The surface covered by the binder was mostly helical, edged by loops, and displayed tyrosine rings among arginines and other polar side chains. It belonged to an OmpR/PhoB-type domain-containing protein from Vibrio, possibly just one domain of it, and the binder was a 125-residue nanobody. All structures and binding outcomes here were estimated by computation, and none was measured.

Target sequence: MNNEIYLGDLTLDTETRNITNKQGNKIHLRPHLFAVLCLLLENPGQPVPRKDIVSVCWDNQPMPTQALTNVVYYLRNVFIRLRVSNIKIVTIPRYGYTLFIIPNTDERDRLASEKHPKASTQQLSSAHSGE

Starting nanobody: QVQLVESGGGSVQAGGSLRLSCAASGSIDFLFAMGWFRQAPGKEREGVAALRVFDDDTYYANSVKGRFTVSLDNAKNTVYLQMNSLKPEDTALYYCAALDNPDGDPLSPSDMDYWGQGTQVTVSA

Computed backbone of the complex, before any changes:
């Protein structure tokens, strides 16, 4: 079994914490960025309470008030640097965060509501497969 | 709550080199930038060099470009300042500092959220 997680057009290597796009561009994720991303990927589209993220990713240890907000901001910037638009972390005010993986139809189907988009959502693989 | 501890200061002749280290306690993953500032006698504190923690992008004051290099050792959570071709004008108390607000300027002293205690660098003519 491979230690890779697939998220849309990105590949996350869980041993190295490197995230790589289809063009081979690679960014190394610091530990908390990696942990938060992995937690959100467990249930795409499902809101995860801030309390649960802190419990899992910081072991309920003391942390700066803005630490989670900053980590999410940096993850969003990682996606921008890798030029990926089909992965989105959405803030749920006063609750937490949700990760969405949007079908990769962005070029042809940008807001084209007349065409019924053939949305294709890649399922995230846990430790067992590449897809 | 981040604590920053500088080391590596000292005295050196002009043209020499020193490497400063800044060890951070705890995780730095929430920080936007870490960097080096200096204050010479009678002068205001000024930014010297900084890097963004999440992607290693770097910033330098014009007066040190080409002579100083800032870097981060991810395994040790330690930021270094390699200072080459030192001049008497580089004599100052050097501070490590960190910024946790992404809207801040990595080289602006007034934007820093965490400060070390400083380490003295003295460059003799």
């Amino acid at each position: 079994m491979n230690n890779e997680i697939y998220l849309g057009d990105l590949t996350l290597d869980t041993e190295t914490r490197n995230i790589t796009n289809k063009q081979g561009n690679k960014i190394h994720l610091r530990p908390h960025l990696f942990a938060v991303l992995c937690l959100l990927l467990e249930n795409p589209g499902q809101p995860v309470p801030r309390k649960d993220i802190v419990s899992v990713c910081w072991d309920n240890q003391p942390m700066p008030t803005q630490a989670l907000t900053n980590v999410v901001y940096y993850l969003r910037n990682v996606f921008i640097r890798l030029r990926v638009s089909n992965i989105k972390i959405v803030t749920i005010p006063r609750y937490g965060y949700t990760l969405f993986i949007i079908p990769n139809t962005d070029e042809r189907d940008r807001l084209a509501s007349e065409k019924h988009p053939k949305a294709s959502t890649q399922q995230l693989s846990s430790a067992h497969s590449g897809e | 709550q981040v604590q920053l501890v500088e080391s590596g200061g000292g005295s050196v002749q002009a043209g020499g080199s020193l490497r400063l280290s800044c060890a951070a306690s705890g995780s730095i993953d929430f920080l936007f930038a870490m960097g080096w500032f200096r204050q010479a006698p009678g002068k205001e504190r000024e930014g010297v060099a900084a890097l963004r923690v999440f992607d290693d992008d770097t910033y330098y004051a014009n007066s040190v470009k080409g002579r100083f290099t800032v870097s981060l050792d991810n395994a040790k959570n330690t930021v270094y300042l390699q200072m080459n071709s030192l001049k008497p004008e580089d004599t100052a108390l050097y501070y490590c500092a960190a910024l946790d607000n992404p809207d801040g300027d990595p080289l602006s002293p007034s934007d820093m959220d965490y400060w070390g205690q400083g380490t003295q660098v003295t460059v003799s003519a």

Numbering ran sequentially along each chain, without an antibody scheme. At the start, CDR1 stretched from the target's Arg30 and His32 to its Tyr74, CDR2 lay by its Asn77 and Arg81, and CDR3 met its Gln66, Asn70 and Tyr73. Each trial edited the running best, initially the starting nanobody, and was compared with it.

Trial 1 made p.Phe32Leu in CDR1, where the phenylalanine rested against the target's Tyr74 and hydrogen-bonded to it through the backbone. The variant showed much poorer predicted binding. No reliable complex emerged, perhaps because the aromatic ring helped hold the loop in shape.

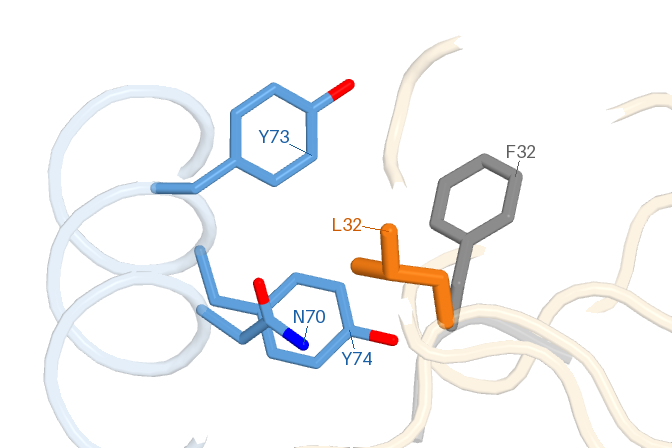
Edit p.Phe32Leu with the old side chain in gray, the new one in orange, and target Asn70, Tyr73 and Tyr74 in blue. These views use one predicted model apiece and draw its polar contacts as dashes; the discussion ignores those that don't recur across predictions.

Trial 2 concerned p.Leu31Met, at a CDR1 leucine whose backbone also bonded to target Tyr74. Predicted binding worsened sharply, and the nanobody could not be placed with confidence. Methionine keeps the same backbone, so leucine's particular shape may have supported the loop.

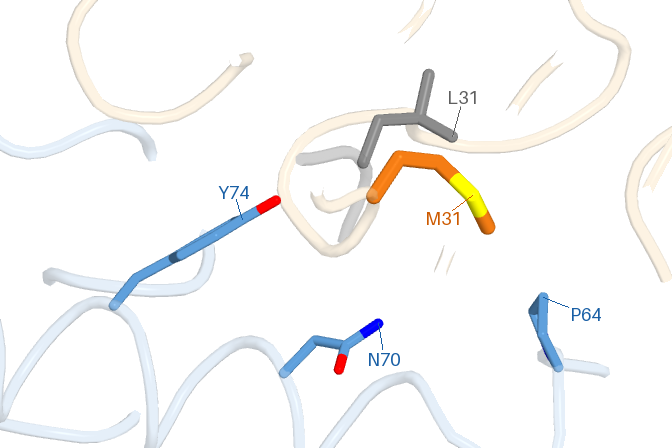
Edit p.Leu31Met near target Pro64, Asn70 and Tyr74.

In trial 3, p.Asp29His replaced a CDR1 aspartate that lay against the target's Arg30 and His32, forming a salt bridge with the arginine and hydrogen bonds with the histidine's side chain and backbone. The computed verdict was strongly detrimental, with no dependable binding mode. A bulkier, mostly neutral ring probably could not stand in for the carboxylate.

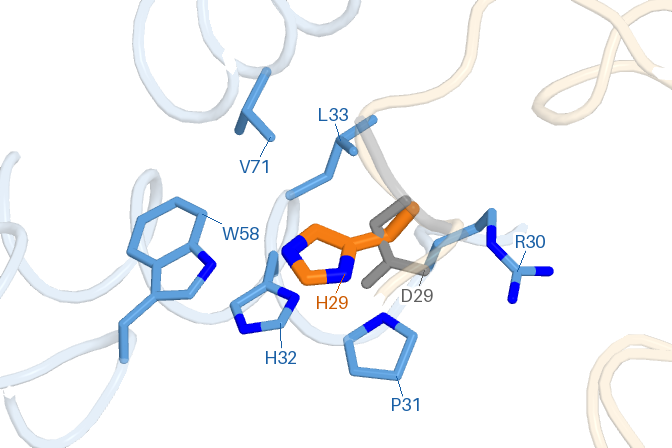
Edit p.Asp29His, laid onto the earlier design's pose, with target Arg30, Pro31, His32 and Leu33.

Trial 4 introduced p.Phe30Trp in CDR1. The phenylalanine sat against target Pro64 and Ala67, its backbone bonding to target Asn70 and Tyr74. This variant was predicted to bind far more poorly. Its placement was uncertain, suggesting that the site suited a phenyl ring too closely to accept the larger indole.

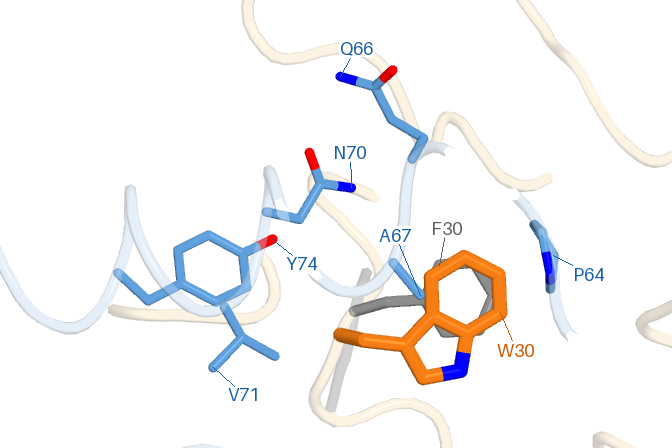
Edit p.Phe30Trp among target Pro64, Ala67, Asn70 and Tyr74.

Trial 5 examined p.Ile28Tyr, at a CDR1 isoleucine that leaned on target Arg30. Modelled binding fell steeply, leaving no trustworthy arrangement of the chains. The longer aromatic side chain may have crowded the arginine that the binder's Asp29 paired with.

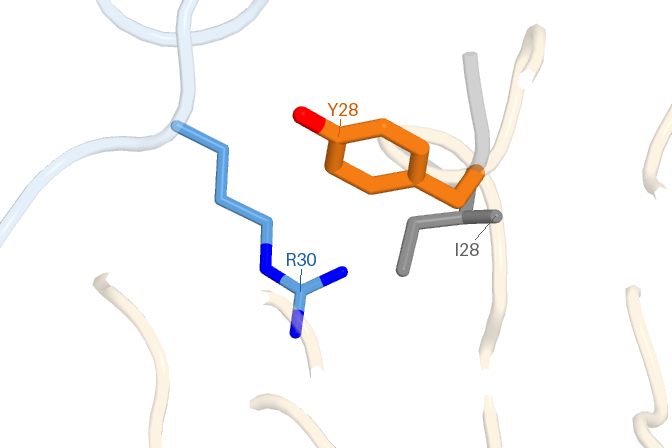
Edit p.Ile28Tyr beside target Arg30.

Trial 6 moved to CDR3 with p.Pro102Ile, where the proline touched target Tyr73. The computed verdict was beneficial, and the variant became the running best. Isoleucine kept that contact. Elsewhere, the backbone of binder Phe54 gained a hydrogen bond to target Arg81, while binder Phe32 stopped pressing on target Tyr74 and binder Asp55 lost its salt bridge to Arg81. Trading proline's rigid ring for a branched hydrophobic group plausibly let the interface settle differently.

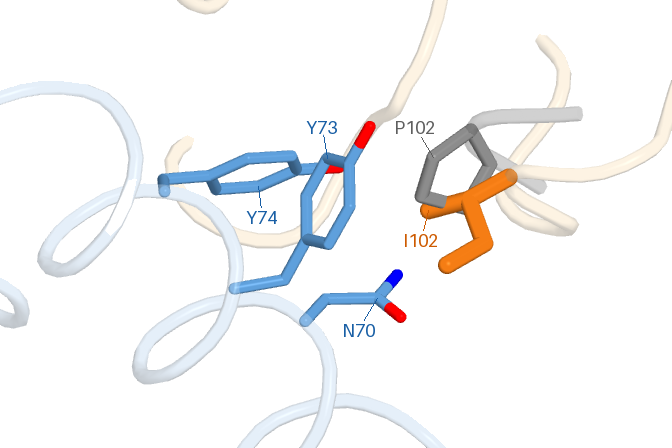
Edit p.Pro102Ile facing target Asn70, Tyr73 and Tyr74.

Trial 7 made p.Phe54Leu in CDR2. Besides its new backbone bond, the phenylalanine lay against target Tyr73, Tyr74 and Asn77. The variant showed much weaker predicted binding and yielded no convincing complex. Leucine is hydrophobic too, but probably lacked the flat face needed to cover this patch.

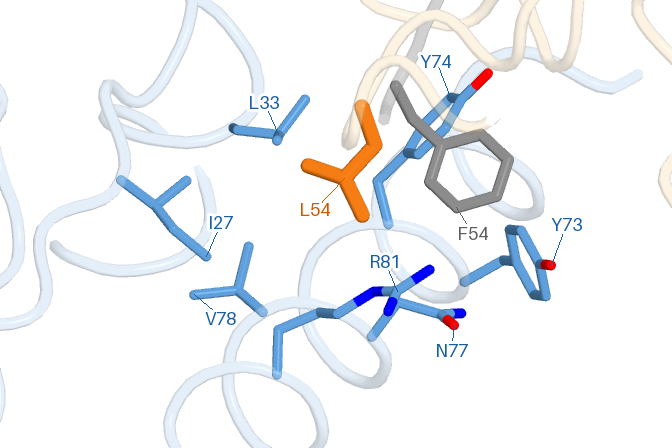
Edit p.Phe54Leu with target Tyr73, Tyr74, Asn77 and Arg81.

Trial 8 concerned p.Asp55Arg, at a CDR2 aspartate that still touched target Arg81. Predicted binding worsened greatly, and the binder's position became unreliable. Placing a long, positive side chain beside another arginine likely caused repulsion.

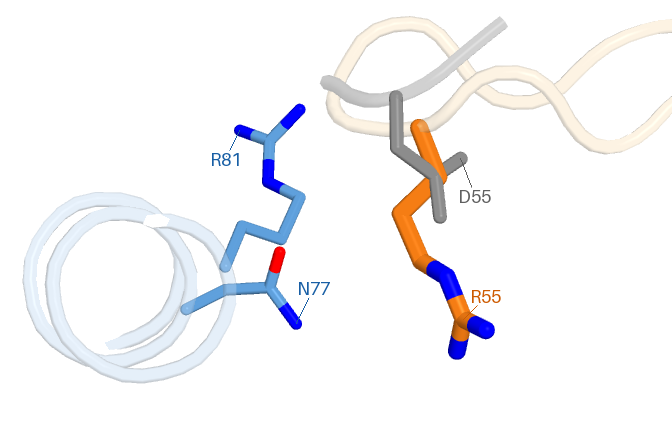
Edit p.Asp55Arg, laid onto the earlier design's pose, near target Asn77 and Arg81.

In trial 9, p.Asn101Thr changed a CDR3 asparagine that only grazed target Gln66. The edit was computed to be beneficial and joined p.Pro102Ile in the running best. Threonine's contact with Gln66 was just as marginal, so the contacts did not explain the gain.

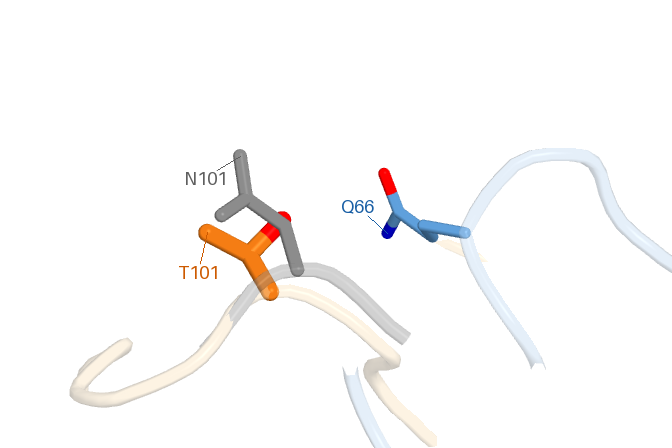
Edit p.Asn101Thr near target Gln66.

Trial 10 returned to CDR1 with p.Phe32Val, where the phenylalanine now met target Tyr74 only through its backbone bond. The variant showed far poorer modelled binding, without a credible docked structure. Since the ring was no longer against Tyr74, this strengthened the inference that it had a structural role within the binder.

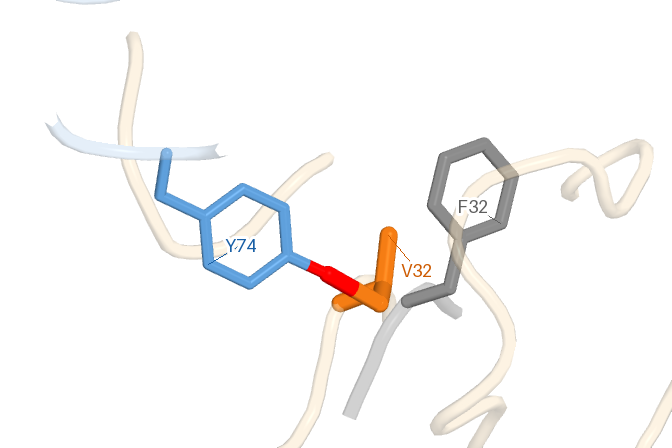
Edit p.Phe32Val beside target Tyr74.

Trial 11 examined p.Leu31Ile, at the leucine whose backbone bonded to target Tyr74. Predicted binding dropped heavily, and no well-defined complex formed. Isoleucine matches leucine in size but branches nearer the backbone, so, as with methionine, hydrophobicity apparently could not substitute for shape.

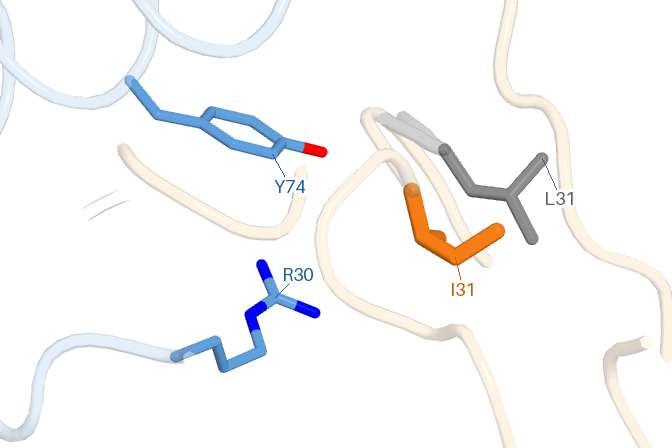
Edit p.Leu31Ile with target Arg30 and Tyr74.

Trial 12 made p.Phe54Tyr. Here the phenylalanine covered target Tyr74 and Asn77, with its backbone bonded to target Arg81. The computed effect was inconsequential, and the running best stayed as it was. Tyrosine reproduced those contacts, suggesting that the shared ring did the work and the hydroxyl added little.

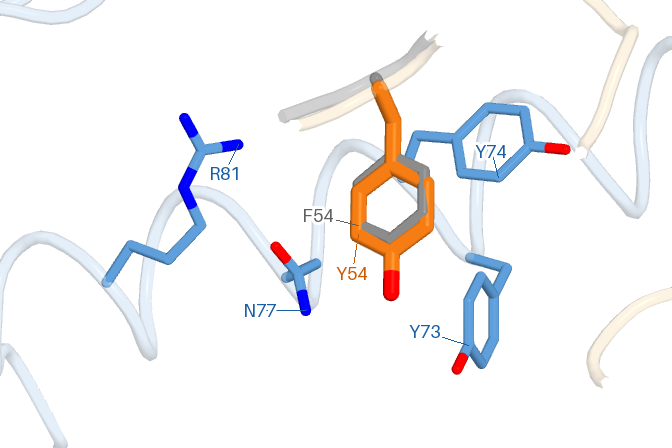
Edit p.Phe54Tyr among target Tyr73, Tyr74, Asn77 and Arg81.

Trial 13 introduced p.Phe30Ile, replacing the ring that sat on target Pro64 and Ala67 while its backbone bonded to target Asn70 and Tyr74. The variant was expected to bind much more weakly and could not be positioned reliably. Together with the tryptophan result, this implied a site sensitive to both size and shape.

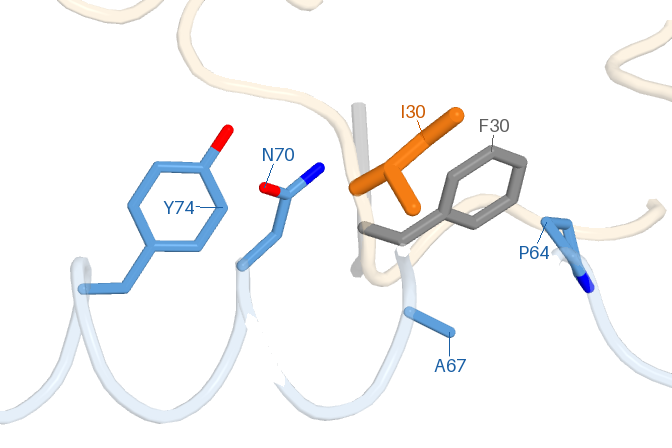
Edit p.Phe30Ile among target Pro64, Ala67, Asn70 and Tyr74.

Trial 14 concerned p.Ser27Thr, at a CDR1 serine hydrogen-bonded to target His32. Predicted binding held about level, and the edit was not carried forward. Threonine preserved the bond and also pressed against the histidine, but that extra contact apparently counted for little.

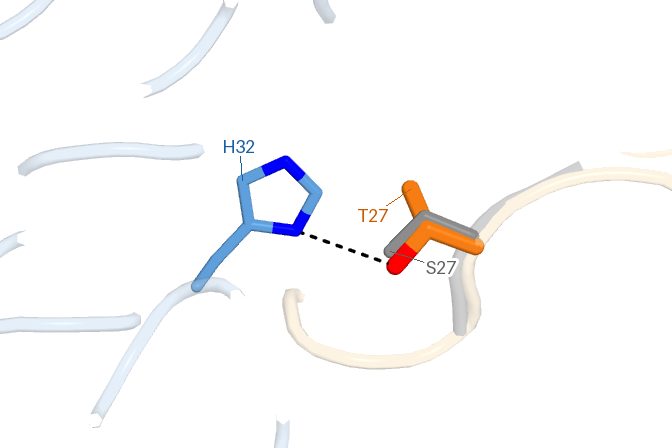
Edit p.Ser27Thr beside target His32.

Trial 15 repeated p.Phe54Leu, now with Thr101 in the binder, removing the ring that lay on target Tyr74 and Asn77. The computed verdict was severely detrimental, again with no secure placement. Set against the tyrosine result, this pointed to a need for an aromatic ring.

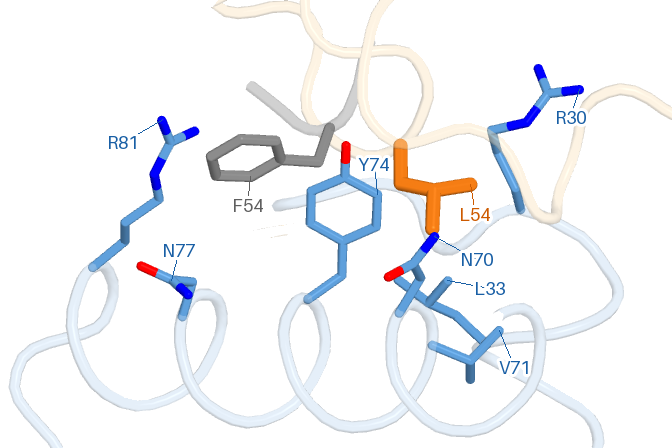
Edit p.Phe54Leu with target Asn70, Tyr74, Asn77 and Arg81.

Trial 16 made p.Phe32Ser, at the phenylalanine whose backbone bonded to target Tyr74. The variant showed greatly reduced predicted binding, and its mode of attachment was unresolved. A small polar group presumably supported the loop no better than leucine or valine had.

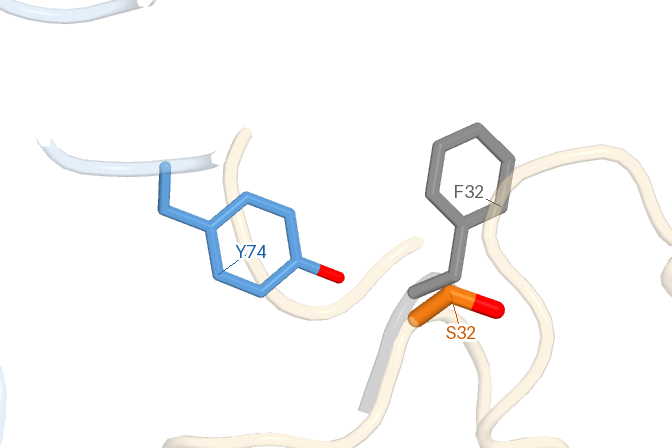
Edit p.Phe32Ser beside target Tyr74.

Trial 17 examined p.Phe54Trp, enlarging the ring that rested on target Tyr74 and Asn77 at the position whose backbone bonded to target Arg81. Predicted binding worsened, though less drastically than with leucine. Tryptophan kept the Tyr74 and Asn77 contacts and reached target Val78, and binder Asp55 regained its salt bridge to Arg81, but the backbone bond disappeared. The bigger ring may have nudged CDR2 out of its preferred position.

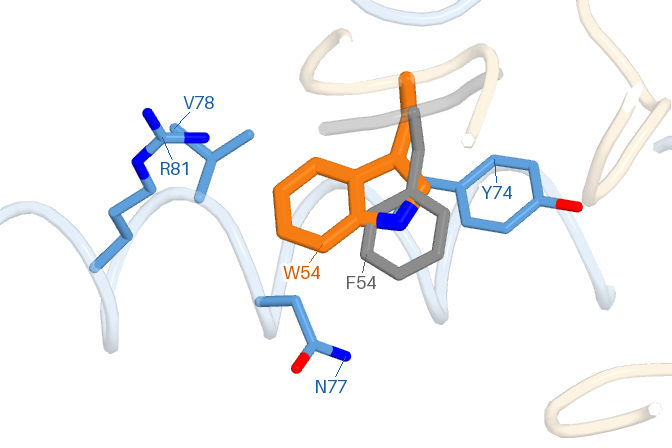
Edit p.Phe54Trp among target Tyr74, Asn77, Val78 and Arg81.

The best design overall was p.Asn101Thr/p.Pro102Ile. Its predicted binding was far better than that of the starting nanobody, although the modelled interface was only moderately confident.

Final nanobody: QVQLVESGGGSVQAGGSLRLSCAASGSIDFLFAMGWFRQAPGKEREGVAALRVFDDDTYYANSVKGRFTVSLDNAKNTVYLQMNSLKPEDTALYYCAALDTIDGDPLSPSDMDYWGQGTQVTVSA

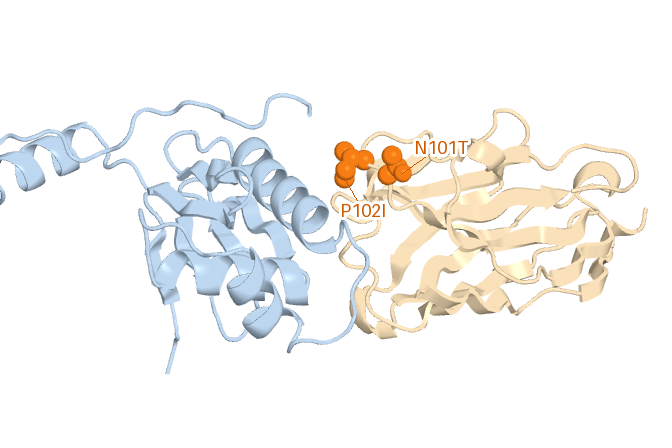
The whole final complex, with the target in pale blue, the binder in pale orange and the side chains changed by p.Asn101Thr/p.Pro102Ile as orange spheres.

Against this target, the predictions favored a CDR1 left largely intact. The target's Arg30 and His32 were best met by a carboxylate at binder position 29, isoleucine at 28 and a small hydroxyl side chain at 27. Binder Phe30 suited the surface at target Pro64 and Ala67, and Phe30, Leu31 and Phe32 presented their backbone to target Tyr74. Every substitution tried from 28 through 32 was heavily penalized, even conservative ones, so a residue that bonded only through its backbone was not thereby free to change.

In CDR2, the predictions favored phenylalanine or tyrosine at 54, over target Tyr74 and Asn77, and argued against leucine or tryptophan there and against arginine at 55, beside target Arg81. The computed gains came in CDR3, from threonine at 101 and a branched hydrophobic isoleucine at 102, which in the final model lay against target Asn70, Tyr73 and Tyr74.